# Fitting an antibody to a Cytophagales sorting-domain protein

A phenylalanine, flanked by methionine and glycine, sits in a loop between strands of the target, a secretion system C-terminal sorting domain-containing protein from Cytophagales. The binder facing it is an antibody Fv.

Target sequence: MNTYQDSVKHLLNIEVGIKTLENVKVTLYNMFGQAVLSTITNISNGKVTLKVATLSHGTYQAHIQTADRLVVKRVVKQ

Starting design: VH: EVQLVESGGGLVQPKGSLKLSCAASGFTFSFYFMNWVRQAPGKGLEWVARILSKSYGSVTYYADSVKDRFTISRDDSQSMLYLQMNNLKTEDTAMYYCVRIPPYYWGQGTSVTVSS VL: DIQMTQSPASLSASVGETVTITCRASGNAKNYVAWFQQKQGKSPQLLVYNANILDDGVPSRFSGSGSGTQYSLKINSLQPEDFGSYYCQHNGKYSLTFGGGTKLEIK

All structures and effects here are a model's predictions, not measurements, and real binding may differ. Binder residues carry H: or L: for the heavy or light chain, target residues have no prefix, and numbering is sequential along each chain. Each step mutates the reference, the best design so far.

## The loop from M31 to A35

L:Y32→I replaces a CDR-L1 ring that rests on Q34 and V36. Would one anticipate weaker binding than with the reference?

Yes, far weaker binding is anticipated, and the starting design stays. The model cannot place the variant reliably. A branched aliphatic side chain probably cannot supply the broad, flat surface of a ring.

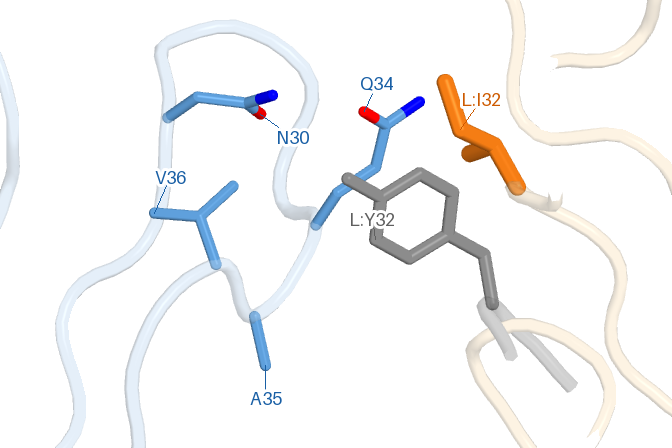
L:Y32→I near Q34, A35 and V36, with the old side chain gray, the new one orange and target residues blue. These views use one predicted model apiece and draw its polar contacts as dashes; the text goes by what most predictions agree on, which may be fewer bonds.

H:F33→V changes a CDR-H1 residue covering M31, F32 and G33. It comes with H:I101→S and H:P102→Y in CDR-H3, where isoleucine grazes G33 and proline meets Y29. True or false: predicted binding changes very little?

False; it is predicted to deteriorate, and the reference stands. No dependable pose emerges to show which mutation is responsible.

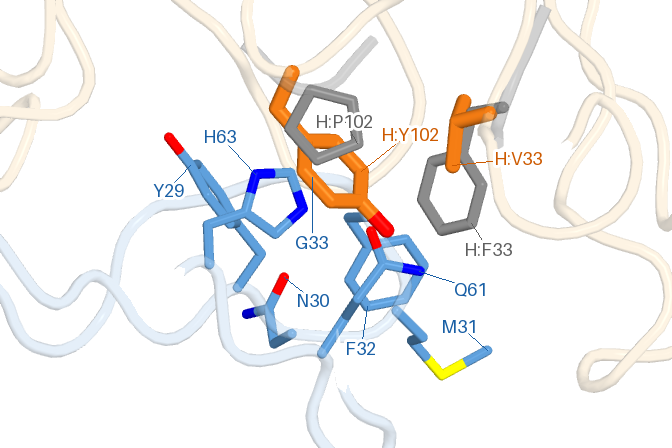
H:P102→Y and H:F33→V beside Y29, M31, F32 and G33.

H:F33→N and H:I101→T revisit the residues facing M31 through G33, while L:Y32→F removes the hydroxyl from the ring on Q34 and V36. Is predicted binding gained or reduced?

Gained, in the model, and this becomes the reference. H:N33 hydrogen-bonds to the M31 backbone, H:T101 has no consistent contact, and L:F32 stays on Q34. Loops often leave backbone groups free for a partner, so the amide may help, though its effect is not isolated.

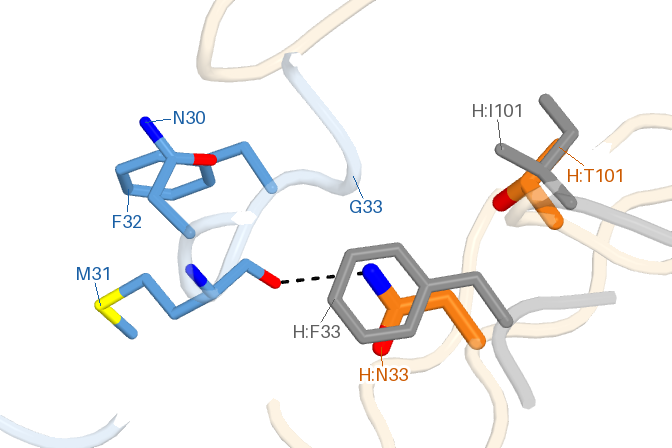
H:F33→N and H:I101→T beside M31, F32 and G33.

## The CDR2 loops and the flanking strands

In CDR-H2, H:L52→M alters a contact with F32, and H:Y56→L replaces a tyrosine that lies against M31 and T59 and hydrogen-bonds to the T59 backbone. I need a binder at least as good as the reference; does this variant clear that bar?

No, its predicted binding falls far short, and it is dropped. Its placement is uncertain. Both new side chains are hydrophobic, which suggests that greasiness alone is not enough here.

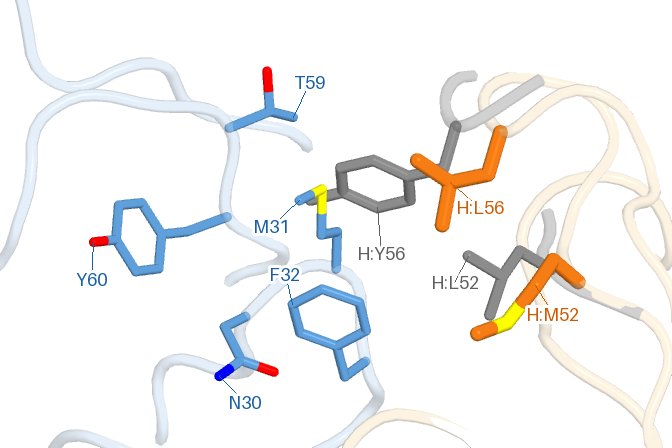
H:Y56→L and H:L52→M near M31, F32 and T59.

H:Y56→N shortens that same residue on M31 and T59, and L:F32→Y restores the tyrosine on Q34. Does this leave predicted binding better or worse?

Better, by prediction, and both mutations enter the reference. H:N56 keeps M31 but lets go of T59, while L:Y32 remains on Q34. The bond to T59 therefore seems dispensable, although either mutation could supply the gain.

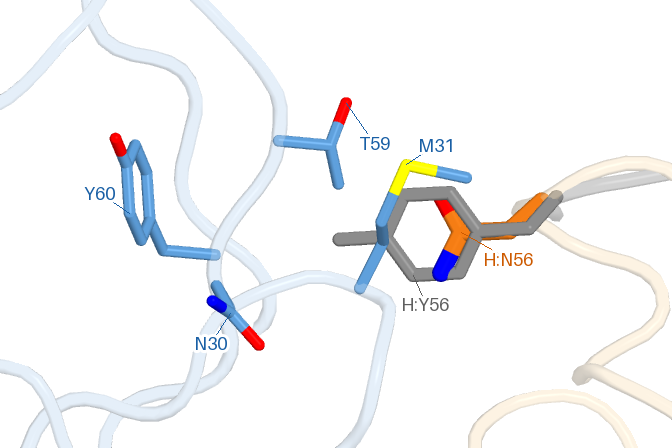
H:Y56→N near M31 and T59.

L:D56→N neutralizes a CDR-L2 residue that now only brushes Q65. Is the variant predicted to bind more strongly?

No, it appears comparable, so the reference is unchanged. L:N56 settles against Q65, but neither that contact nor the charge seems to matter much here.

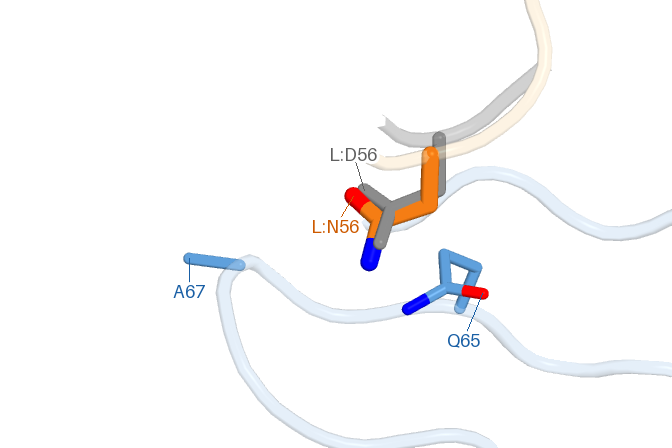
L:D56→N beside Q65 and A67.

H:Y32→L replaces the CDR-H1 ring on Q61, H:N56→D adds a charge at the M31 contact, and H:P102→G removes the proline on Y29 and G33. Would one anticipate poorer binding?

Yes, much poorer binding is anticipated, and none is kept. H:D56 still meets M31, but H:L32 and H:G102 only skim the target. H:L52 loses F32, and L:I53 loses K25. In exchange, H:P103 reaches Y29, and hydrogen bonds link L:Y49 to K25 and L:N50 to the A35 backbone. Lost packing and a floppier CDR-H3 may outweigh these additions.

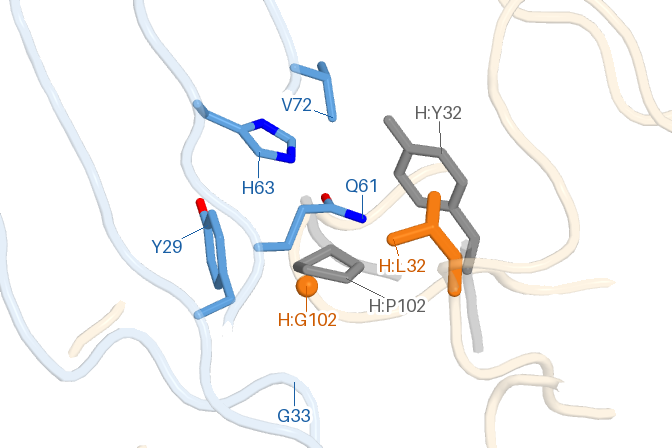
H:P102→G and H:Y32→L near Y29, G33, Q61 and H63.

## Around F32 and Q34

H:N56→G removes the side chain touching M31, and L:Y32→M puts a flexible chain in place of the ring on Q34. True or false: this makes little difference to predicted binding?

False; the prediction deteriorates sharply, and the reference holds. L:M32 still lies on Q34, but H:G56 hardly reaches M31. L:N50 leaves A35, and L:N91 loses its hydrogen bond to the F32 backbone. One or both mutations may unsettle how the target loop sits.

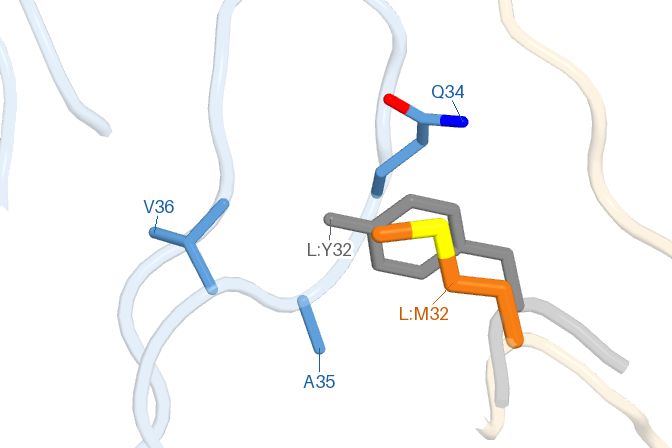
L:Y32→M beside Q34, A35 and V36.

H:N33→L exchanges the amide bonded to the M31 backbone for a hydrocarbon of similar size. Is binding expected to be gained or reduced?

A gain is expected, and this is the new reference. H:L33 nestles against F32, which L:Y94 now also contacts. This mutation comes alone, so it earns the credit. Covering the nonpolar target ring is probably worth more than the hydrogen bond given up.

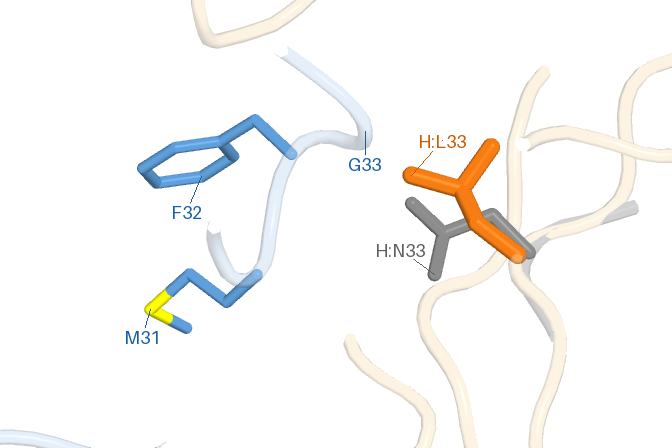
H:N33→L beside M31, F32 and G33.

H:L33→Q makes that contact with F32 polar, H:R50→I replaces a CDR-H2 arginine that grazes F32, and L:Y32→F trims the residue on Q34. I need at least a match for the reference; does this qualify?

No, modelled binding falls far below it, and the variant is set aside. H:Q33 touches F32 and hydrogen-bonds to its backbone, H:I50 has no stable contact, and L:F32 spans Q34 and V36. The L:L54 backbone gains a bond to K25, but H:Y32 loses Q61 and H:L52 loses F32. Since L:F32 appeared in an earlier improvement, the heavy-chain mutations are likelier causes.

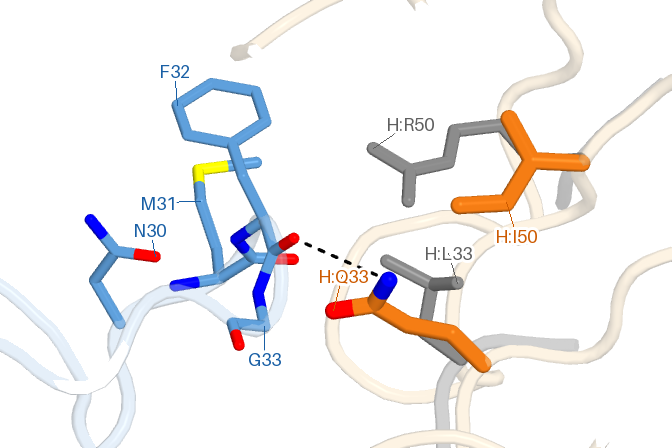
H:L33→Q and H:R50→I near M31, F32 and G33.

L:N91→D changes a CDR-L3 residue that hydrogen-bonds to the backbone of F32 and G33 and, through its own backbone, to Q34. Is the modelled binder better or worse for it?

Far worse binding is predicted, so asparagine stays. Of those bonds, only the one to Q34 survives. L:D56 gains a salt bridge to K25, while H:S55 loses R74 and L:I53 loses K25. Aspartate has nearly the same shape but cannot donate hydrogen bonds to backbone carbonyls, which likely explains the drop.

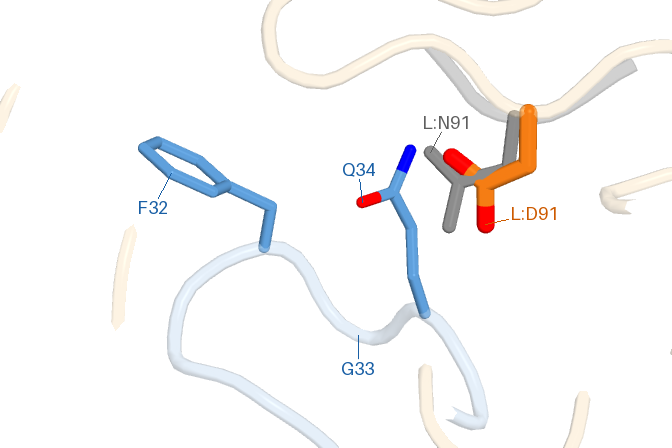
L:N91→D beside F32, G33 and Q34.

## The strands at Y29 and Q61 and the adjoining loop

H:F31→G strips the ring from a CDR-H1 residue whose backbone bonds to Q61. With it come H:Y104→P, at a CDR-H3 position without lasting target contact, and L:I53→V, which shortens a CDR-L2 residue on K25. Is stronger binding predicted?

Yes, the variant appears stronger in the model and becomes the reference. H:G31 keeps the bond, which needs no side chain. H:P104 still has no regular contact, and L:V53 only brushes K25. L:N50 gains a hydrogen bond to Y29, while L:Y94 leaves F32. These contacts do not reveal which mutation helps.

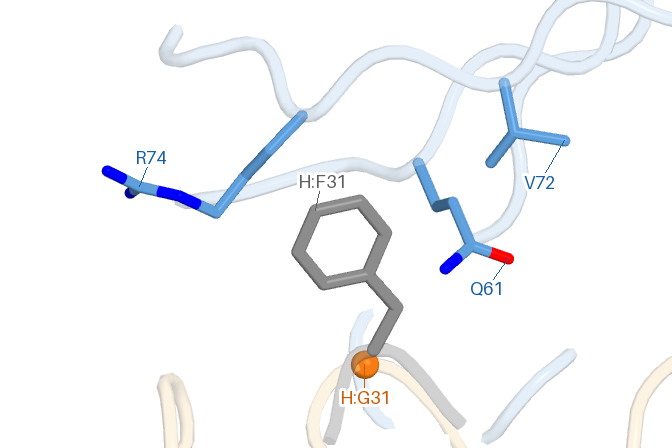
H:F31→G near Q61, V72 and R74.

L:Y32→N swaps the ring on Q34 for a small amide, and L:K93→W enlarges a CDR-L3 residue lying along F32. Should one anticipate weaker binding?

Yes, a large loss is anticipated, and the reference remains. The model finds no convincing arrangement. The result fits the earlier nonaromatic replacements of L:Y32, though tryptophan might also crowd F32.

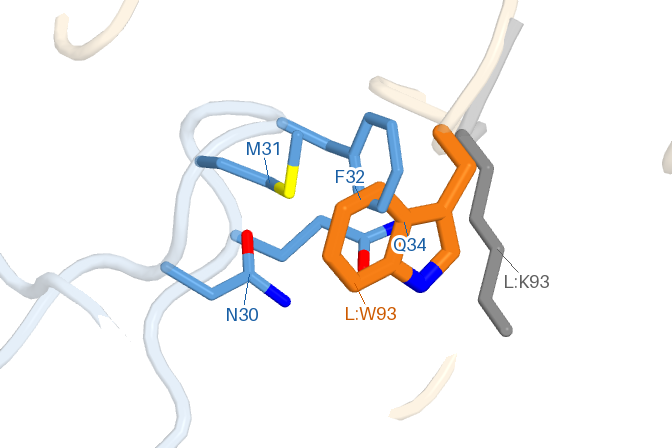
L:K93→W, overlaid on the reference pose, near M31, F32 and Q34.

H:T101→S trims a residue now resting on G33, L:N50→T replaces the partner of Y29, and L:N91→S shortens the side chain bonded to the F32 and G33 backbone. True or false: computed binding hardly moves?

False; computed binding worsens greatly, and nothing carries forward. H:S101 loses steady contact, L:T50 lies on A35 instead, and L:S91 retains only its backbone bond to Q34. The echo of L:N91→D suggests that losing this amide contributes.

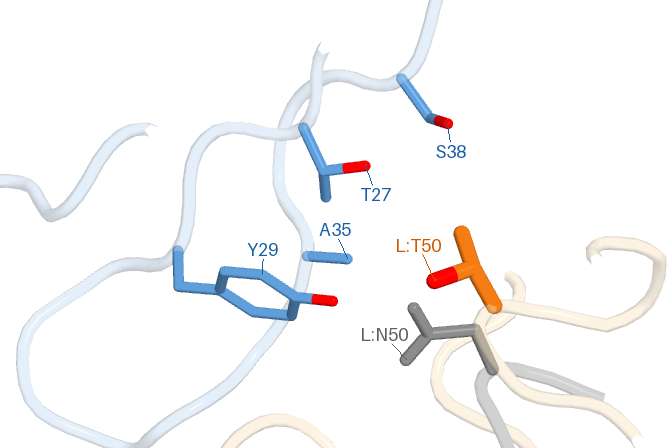
L:N50→T near Y29 and A35.

H:N56→R, H:P102→F and L:K93→F put bulkier groups against M31, against Y29 and G33, and against F32, respectively. If I need to equal the reference, will this variant do?

No, it is predicted to miss by a wide margin and is discarded. Crowding is plausible, but without a trustworthy pose the cause stays open.

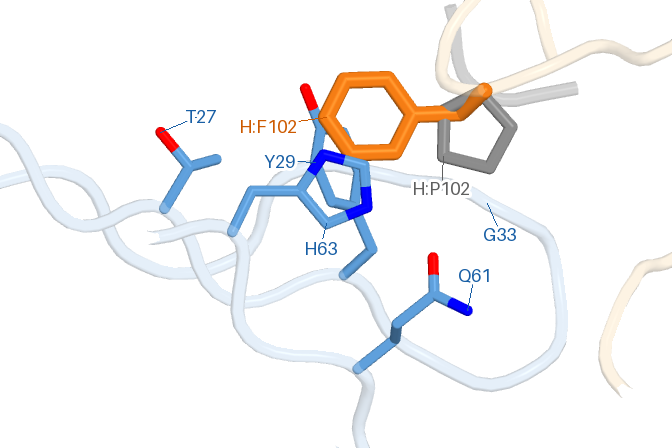
H:P102→F, overlaid on the reference pose, near Y29, G33 and H63.

H:Y32→W and L:Y32→W enlarge the rings on Q61 and Q34, respectively, while H:N56→S shrinks the residue on M31. Does predicted binding end up better or worse?

Neither; it looks about equal in the model, and the reference is retained. H:W32 spreads across Q61, H63 and V72, and H:S56 keeps M31. L:W32 holds Q34 and adds a hydrogen bond to the A35 backbone. Larger rings seem tolerated, though the added contacts bring no net gain in this combination.

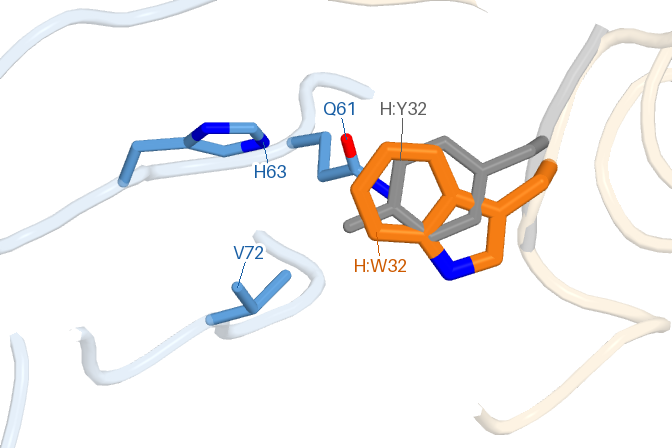
H:Y32→W beside Q61, H63 and V72.

## The whole interface

The best design carries H:F31→G, H:F33→L, H:Y56→N, H:I101→T, H:Y104→P and L:I53→V. It is predicted to bind far better than the start, with a confidently modelled interface.

Final design: VH: EVQLVESGGGLVQPKGSLKLSCAASGFTFSGYLMNWVRQAPGKGLEWVARILSKSNGSVTYYADSVKDRFTISRDDSQSMLYLQMNNLKTEDTAMYYCVRTPPPYWGQGTSVTVSS VL: DIQMTQSPASLSASVGETVTITCRASGNAKNYVAWFQQKQGKSPQLLVYNANVLDDGVPSRFSGSGSGTQYSLKINSLQPEDFGSYYCQHNGKYSLTFGGGTKLEIK

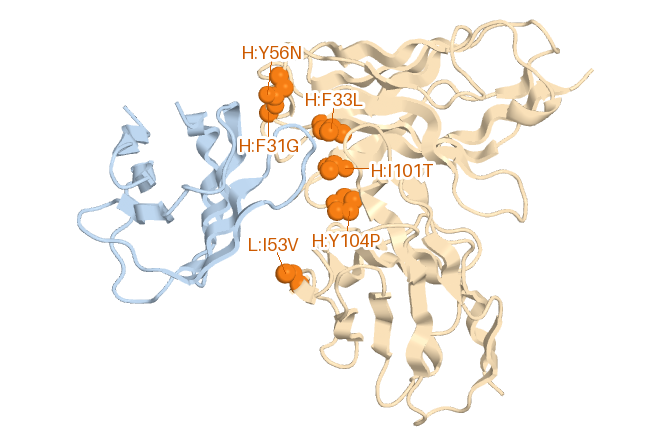
The final complex, with the target pale blue, the binder pale orange and side chains that differ from the start as orange spheres.

The predictions favor a binder that surrounds F32 and hydrogen-bonds to the backbone of its loop. H:L33, H:L52 and L:K93 offer aliphatic surface to the ring, while L:N91 supplies the amide for the F32 and G33 backbone. Single mutations give the clearest support to leucine at H:33, asparagine at L:91 and an aromatic ring at L:32 against Q34.

Less directly, they favor proline at H:102 against Y29 and G33, an aromatic ring at H:32 on Q61, and a small, neutral polar side chain at H:56 beside M31. H:T101 on G33, H:S55 on R74 and the bond from L:N50 to Y29 round out the interface, while H:31 appears to need only its backbone.

They disfavor an acid at L:91 and nonaromatic residues at L:32. Replacing H:P102 or putting an aromatic ring at L:93 also looks risky, although those mutations appear only alongside others.